# Shaping a minibinder against a Mytilus eL8/eL30-family protein

Our target is a protein from the mussel Mytilus that contains a ribosomal protein eL8/eL30/eS12/Gadd45 domain. The site is a largely helical surface that mixes hydrophobic, polar and acidic side chains, and we approach it with a 64-residue, two-helix minibinder.

Here is the target: MTFPEATNMTGDCKAKSMNIGEAVKETLIRAKSEDRITSGIYSSVKILQISPEMVMLCLIMDAHPSEDVSIHIQHTLIEAYCLEQDIHFLKVSNLDKIGEVLELPAGEFRNSKVDYSCVLVQHSKFQSNFDDVIAEFCDKSLFADDMFARPVIDLPV

And here is the starting binder: RRRRREYLVELFEEFMDYFERRRRRGGDDDDDEEILEALLLFLDLLEESPTMRRLRRRLRRLRR

This is the structural model for those sequences.
């Protein structure tokens, strides 16, 4: 018996080598099961207002220049606030699709529409390797970019 | 932090200037109210200061 344990160890280490898109998706799946997800810009701002220290990650859907100006203003302000409060922040190109596929909770929104343009993830009681991948990526992006040049990531569907 | 706050103030002033220009062109009142409400909501995230009170006063005047 010379190889099954090494193979299992290799499989278990797979999470440590995940790219950012995989790490974020796995974090969302786990956070949903633990009721740590807030969706929608209005609900997200309320959480940030009350308990910003409880937020580990803020995801914003990347807005096309022809998008609603109100949404652009809101996203820009949330990005600036996350930077001020040292909350990890990522722009995601397909956040709406991922929210739909993962059936993330719909936020309360004044116009009664499902809003996946902003998603907050609260801290878990336990640290995971996925959280470490996200933190490392965000830290590298912060040192490499200013507030205007943050990378946009794709989540695997 | 001090530079980040100055940037936020500039952002708010630019957005309010944008809103004033949009209003002069006869923009949709429902969209205008949503924008102003969103800006007021975000100002509540920031610490109180004389600058913050000035921004709030300007936003409230724009709602009228």
């Amino acid at each position: 018996m010379t190889f099954p344990e090494a193979t299992n160890m290799t499989g278990d280490c797979k999470a440590k080598s995940m790219n950012i898109g995989e790490a974020v998706k796995e974090t969302l799946i786990r956070a949903k099961s633990e009721d740590r997800i807030t969706s929608g810009i209005y609900s997200s701002v309320k959480i940030l207002q009350i308990s910003p220290e409880m937020v580990m990650l803020c995801l914003i859907m990347d807005a096309h220049p022809s998008e609603d100006v109100s949404i652009h203003i809101q996203h820009t302000l949330i990005e600036a606030y996350c930077l001020e409060q040292d909350i990890h922040f990522l722009k995601v190109s397909n956040l709406d699709k991922i929210g739909e596929v993962l059936e993330l909770p719909a936020g309360e929104f004044r116009n009664s529409k499902v809003d996946y343009s902003c998603v907050l993830v609260q801290h878990s009681k336990f640290q995971s390797n996925f959280d470490d991948v996200i933190a490392e990526f965000c830290d590298k992006s912060l040192f490499a970019d200013d507030m205007f040049a943050r990378p946009v990531i794709d989540l695997p569907v | 932090r001090r530079r980040r706050r100055e940037y936020l103030v500039e952002l708010f002033e630019e957005f309010m200037d944008y809103f004033e220009r949009r209003r002069r062109r006869g923009g949709d009142d429902d969209d205008d109210e949503e924008i102003l409400e969103a800006l007021l909501l975000f100002l509540d995230l920031l610490e109180e200061s004389p600058t913050m009170r000035r921004l709030r006063r300007r936003l409230r005047r724009l709602r009228r």

All the structures and outcomes we discuss are computed, and none has been measured. Each step makes one or more replacements in the template, the best binder so far, and is judged against it.

## Step 1: Y18->Q

We begin on the binder's first helix, where Y18 rests against target V69. With glutamine there, the design is predicted to bind more tightly, and it becomes the template.

Q18 only grazes V69, and the binder shifts. Its Y7 gains a hydrogen bond to target H72, R4 reaches target A80, and L8 moves from A80 to target T76. The benefit probably comes from this reseating.

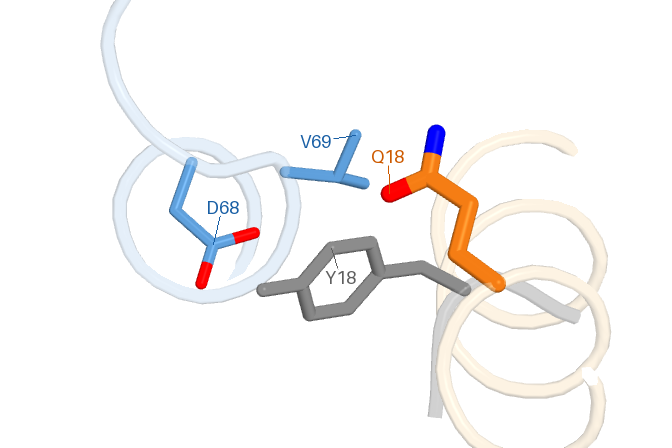
Y18->Q near target D68 and V69, with the old binder laid onto the new pose, the old side chain gray, the new one orange and target residues blue. Only one of the repeated predictions is pictured each time, with dashes for its possible hydrogen bonds; the description keeps to bonds found in a majority of the models.

## Step 2: R1->S/R4->F/E34->R/L41->Y

Binder R1 has no steady contact, while R4 lies against target A80, L83 and M147. On the second helix, E34 brushes target Y42, and L41 touches target V45 and makes a backbone hydrogen bond to target Q49. The set is predicted to boost binding, so we carry it forward.

F4 covers target T76, E79, A80 and M147, while Y41 keeps V45 and both touches and hydrogen-bonds to Q49. S1 and R34 stay free. The rings plausibly cover their patches better, though we cannot credit any single replacement.

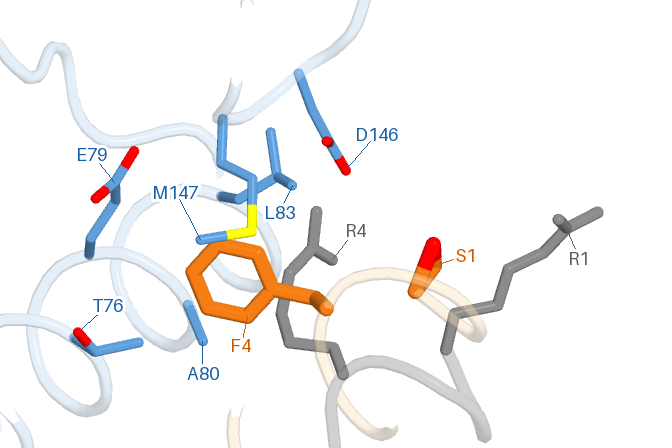
R4->F and R1->S, with target T76, E79, A80, L83, D146 and M147.

## Step 3: R2->S/Y7->V

Binder R2 has no steady partner, whereas Y7 hydrogen-bonds to target H72 and leans on T76 and F148. The calculation strongly disfavors this pair, and the template stays.

S2 is also free, and V7 touches only target M147 and F148. Binder F4 loses T76, and L39 loses target S70. These losses may matter, but we cannot separate the two replacements.

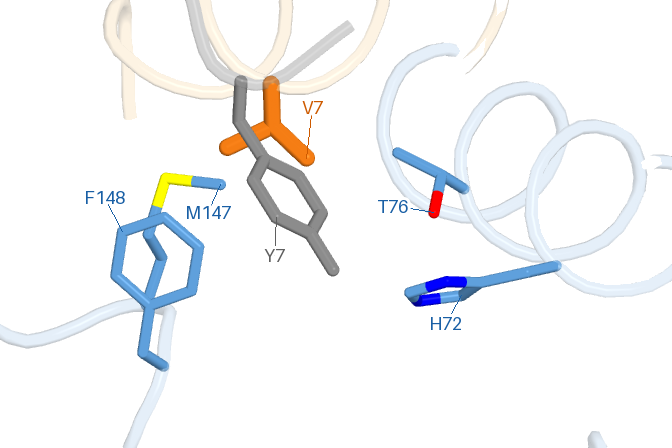
Y7->V beside target H72, T76, M147 and F148.

## Step 4: R5->I/F12->I

In the template, R5 makes no lasting contact and F12 sits on target I73. The variant is predicted to bind far more weakly.

The binder moves, bringing I5 to target Q49, while I12 touches nothing steadily and F4 leaves target T76 and M147. Perhaps isoleucine is too short to reach I73, or the new hydrophobe at position 5 encourages another pose.

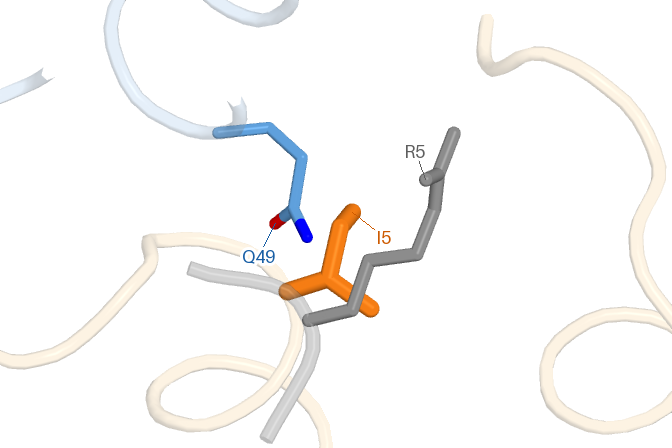
R5->I beside target Q49, with the old binder laid onto the new pose.

## Step 5: Y7->V/E47->S

Binder Y7 contacts target H72, T76 and F148, and E47, in the loop after the second helix, sits close to target E84. This combination is favored by the calculation and becomes the template.

V7 keeps only F148, while S47 hydrogen-bonds to E84, including through the backbone. Trading repulsion between like charges for hydrogen bonds is the likeliest explanation. Since V7 also appeared in step 3, its effect seems to depend on what accompanies it.

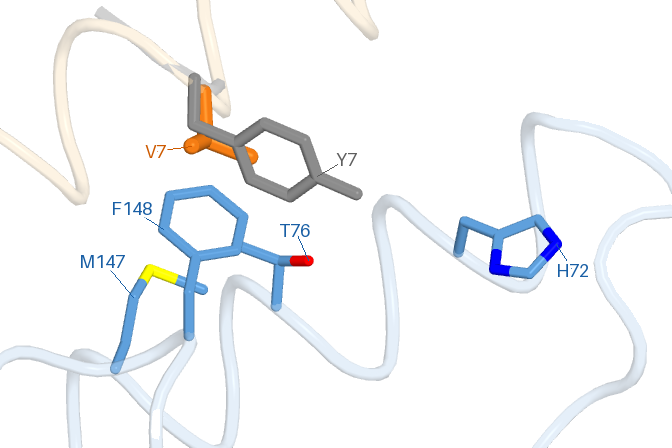
Y7->V with target H72, T76, M147 and F148.

## Step 6: Q18->E

Next, binder Q18, in glancing contact with target V69, becomes an acid of similar shape. This is predicted to diminish binding sharply.

E18 finds no steady partner, and binder L11 loses V69. Target D68 is nearby, so charge repulsion may explain why glutamate fares worse than glutamine.

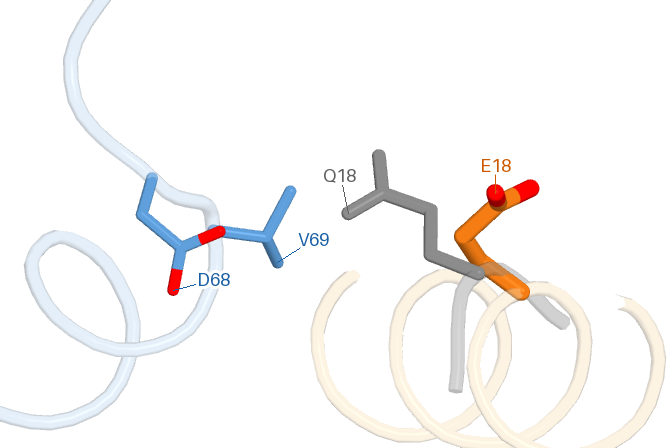
Q18->E near target D68 and V69.

## Step 7: R2->S/L8->Y

Binder R2 is unengaged, while L8 nestles against target T76 and L77. Together, these replacements are heavily disfavored by the calculation.

No reliable pose emerges, so we have no new contacts to read. Tyrosine may crowd the leucine's space, although S2 could also contribute.

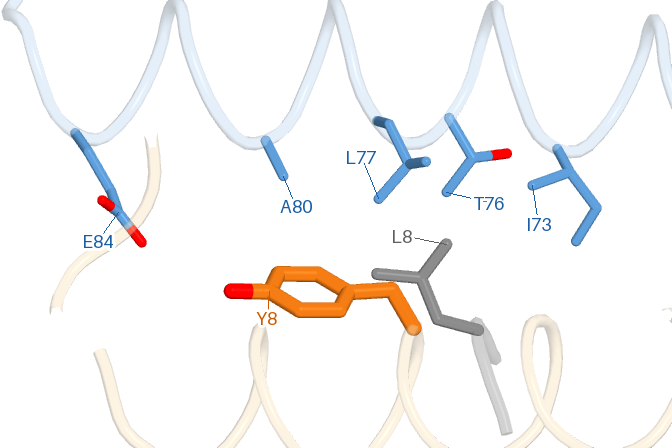
L8->Y with target I73, T76, L77, A80 and E84.

## Step 8: F4->L/L11->F/I35->L/L39->F

Binder F4 spans target T76, E79, A80, L83 and M147, and L11 meets target V69, H72 and I73. I35 skims target S70, while L39 touches S70 and I73. The result is predicted to bind much more weakly.

The model cannot place this binder with confidence. Every replacement is hydrophobic, which suggests that shape matters as well as greasiness.

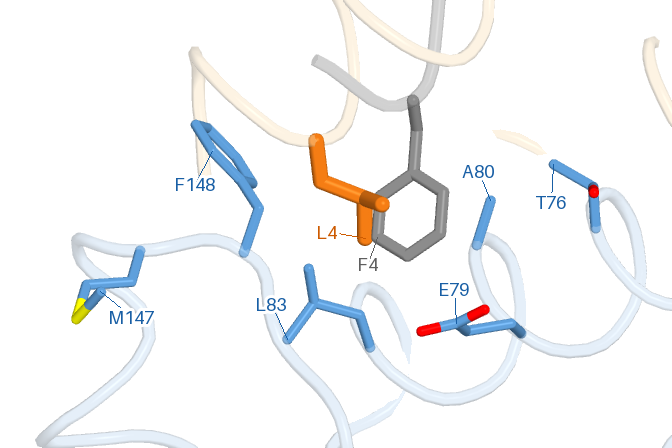
F4->L with target T76, E79, A80, L83, M147 and F148.

## Step 9: L8->Y/F19->Y

Here binder L8, on target T76 and L77, changes along with F19, which has no steady contact. The pair is predicted to diminish binding.

Y8 keeps only L77, and Y19 stays free. The pose shifts, taking binder F4 away from target E79 and L83 toward L77, Y81 and E84. The binder may be moving to make room for the ring at position 8.

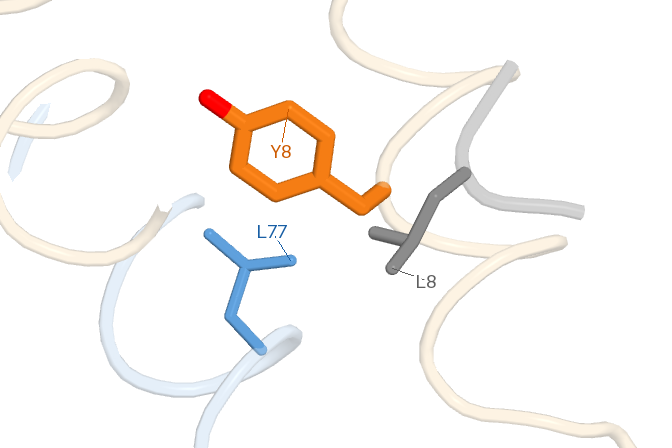
L8->Y beside target L77, with the old binder laid onto the new pose.

## Step 10: L8->Y

Now we replace only binder L8, the partner of target T76 and L77. The design is predicted to bind far more weakly.

Its placement becomes uncertain, and this time tyrosine alone is responsible. A bulky ring with a polar tip probably fits this spot poorly.

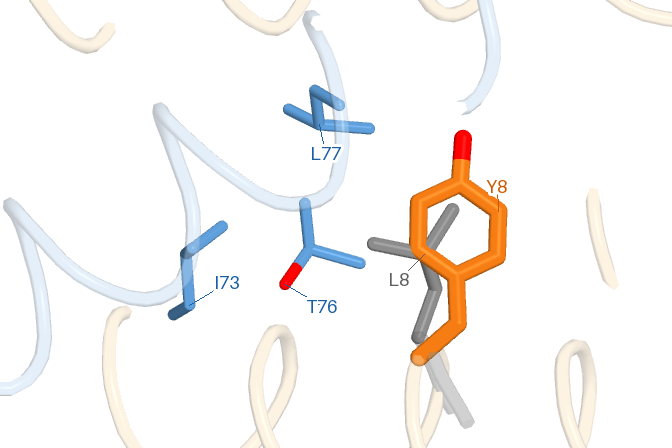
L8->Y near target I73, T76 and L77.

## Step 11: L8->Y/L11->V

Binder L8 lies on target T76 and L77, and L11, a turn along, on V69, H72 and I73. The calculation strongly disfavors the variant.

There is no dependable pose. Shrinking a neighbor does not appear to make room for tyrosine.

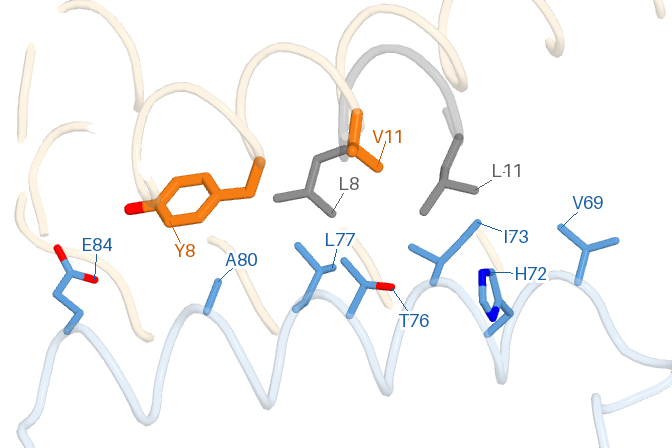
L8->Y/L11->V with target V69, H72, I73, T76 and L77.

## Step 12: E6->G

Binder E6, on the first helix, has no steady contact with the target. Glycine there is predicted to diminish binding greatly.

G6 is equally free, and binder R5 gains a salt bridge to target E84, so contacts do not explain the drop. Glycine's flexibility may destabilize the helix.

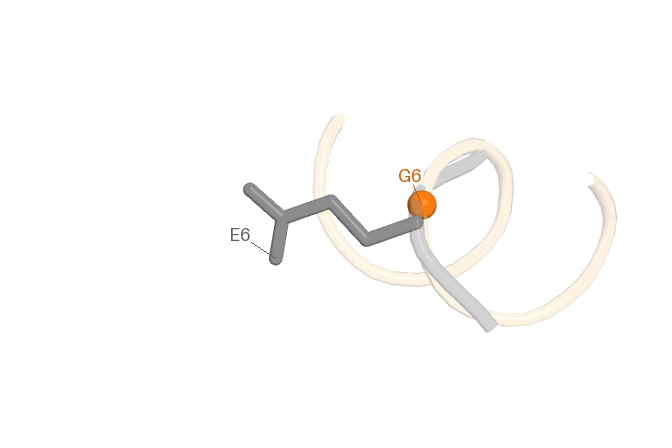
E6->G, with no target residue close enough to be drawn.

## Step 13: E14->A

Binder E14 lies against target V69. With alanine, the design is predicted to bind much more weakly.

The model finds no convincing pose. Alanine suits helices, so the loss more likely reflects glutamate's reach or charge.

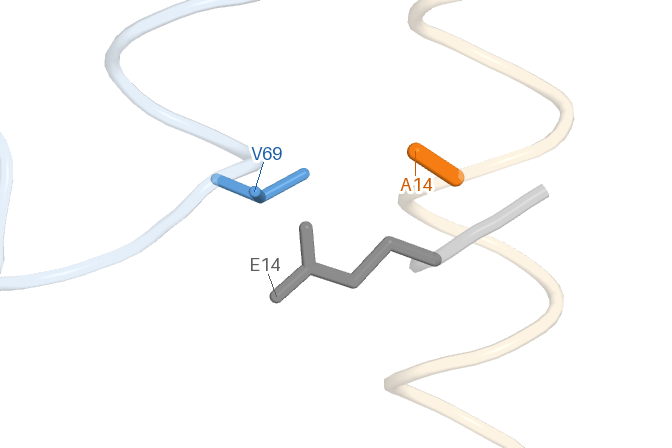
E14->A beside target V69.

## Step 14: F4->K/F42->T/L45->T/S47->T

Binder F4 covers the patch around target A80, and F42 contacts target I41, Y42, V45 and Q74. L45 touches target V45 and Q49, and S47 hydrogen-bonds to target E84. This set is strongly disfavored by the calculation.

The pose is unresolved. Putting polar side chains in place of hydrophobic ones probably strips packing from both helices.

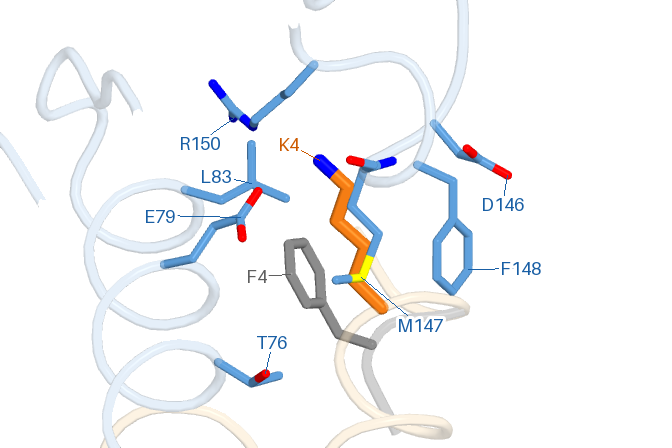
F4->K near target T76, E79, L83 and M147, with the variant laid onto the template's pose.

## Step 15: R3->W/L8->F/F42->V/S47->D

Binder R3 rests on target F148, L8 on T76 and L77, and F42 on the patch around target Y42, while S47 bonds to E84. These replacements are predicted to diminish binding severely.

No trustworthy pose remains. A ring at position 8, a smaller residue at 42 and an acid facing E84 are all plausible causes.

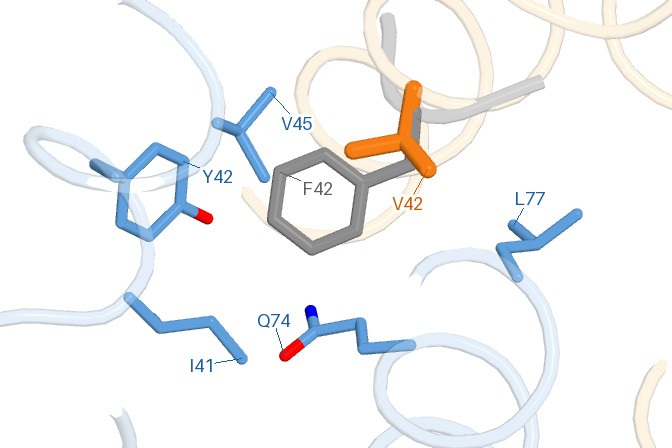
F42->V near target I41, Y42, V45, Q74 and L77, with the variant laid onto the template's pose.

## Step 16: E14->I/L43->M/L46->V/S47->R

Binder E14 touches target V69, L43 grazes L77, L46 sits on L77, A80 and Y81, and S47 bonds to E84. The variant is predicted to bind far more weakly.

Its position is uncertain. Arginine could in principle pair with E84, but any benefit may be outweighed by losing E14 or shortening L46.

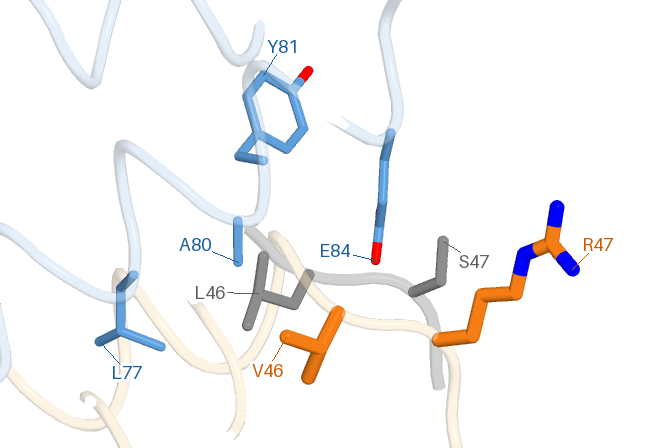
L46->V and S47->R near target L77, A80, Y81 and E84, with the variant laid onto the template's pose.

## Step 17: L11->V

Binder L11 bridges target V69, H72 and I73. Valine there is heavily disfavored by the calculation.

V11 retains only I73, while binder R3 loses target F148 and F15 loses target S70. Valine is probably too short to fill the space, and it also suits helices less well.

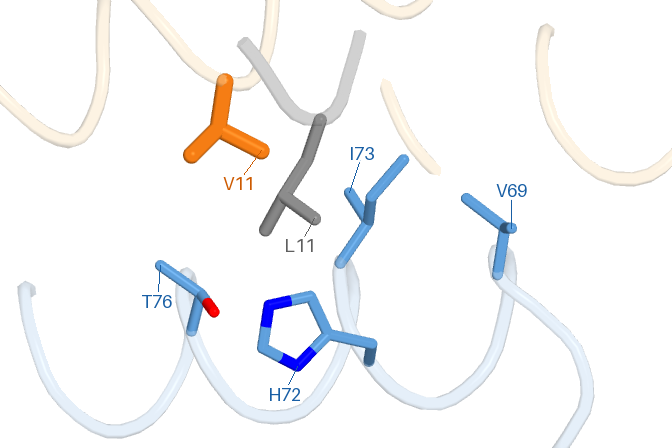
L11->V with target V69, H72, I73 and T76.

## What the target wants

The best design comes from step 5 and carries R1->S/R4->F/Y7->V/Y18->Q/E34->R/L41->Y/E47->S. It is predicted to bind far more tightly than the start, with a confidently modelled interface.

Its sequence is: SRRFREVLVELFEEFMDQFERRRRRGGDDDDDERILEALLYFLDLLSESPTMRRLRRRLRRLRR

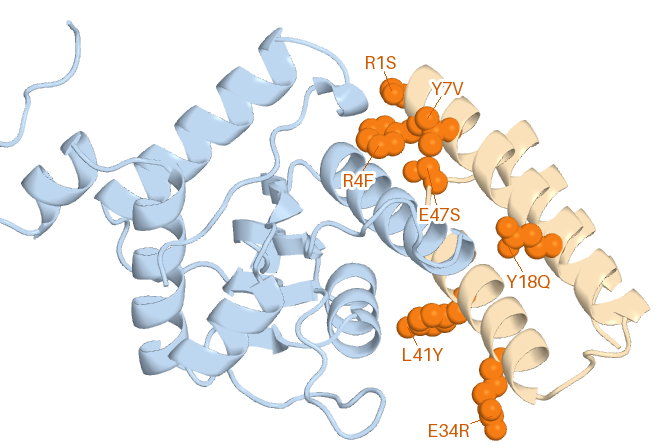
The final complex, with the target pale blue, the binder pale orange and side chains that differ from the start as orange spheres.

On the binder's first helix, the predictions favor hydrophobic side chains of particular sizes along the target helix running from V69 to E84. Leucine at 8 and 11 and glutamate at 14 have the most direct support, since single replacements there fare badly. The best design also places F4 around target A80, with F12 and F15 against target I73.

On the second helix and following loop, the favored design sets Y41, F42 and L45 around target V45, and L46 against target L77, A80 and Y81. It offers target E84 a small, neutral hydrogen-bonding partner, S47. These choices were tested only in combination.

The predictions argue against tyrosine at binder position 8, valine at 11, glycine at 6 and an acid at 18, and probably an acid at 47. Favoring a close, uncrowded fit on intact helices, they also suggest caution with residues that never touch the target.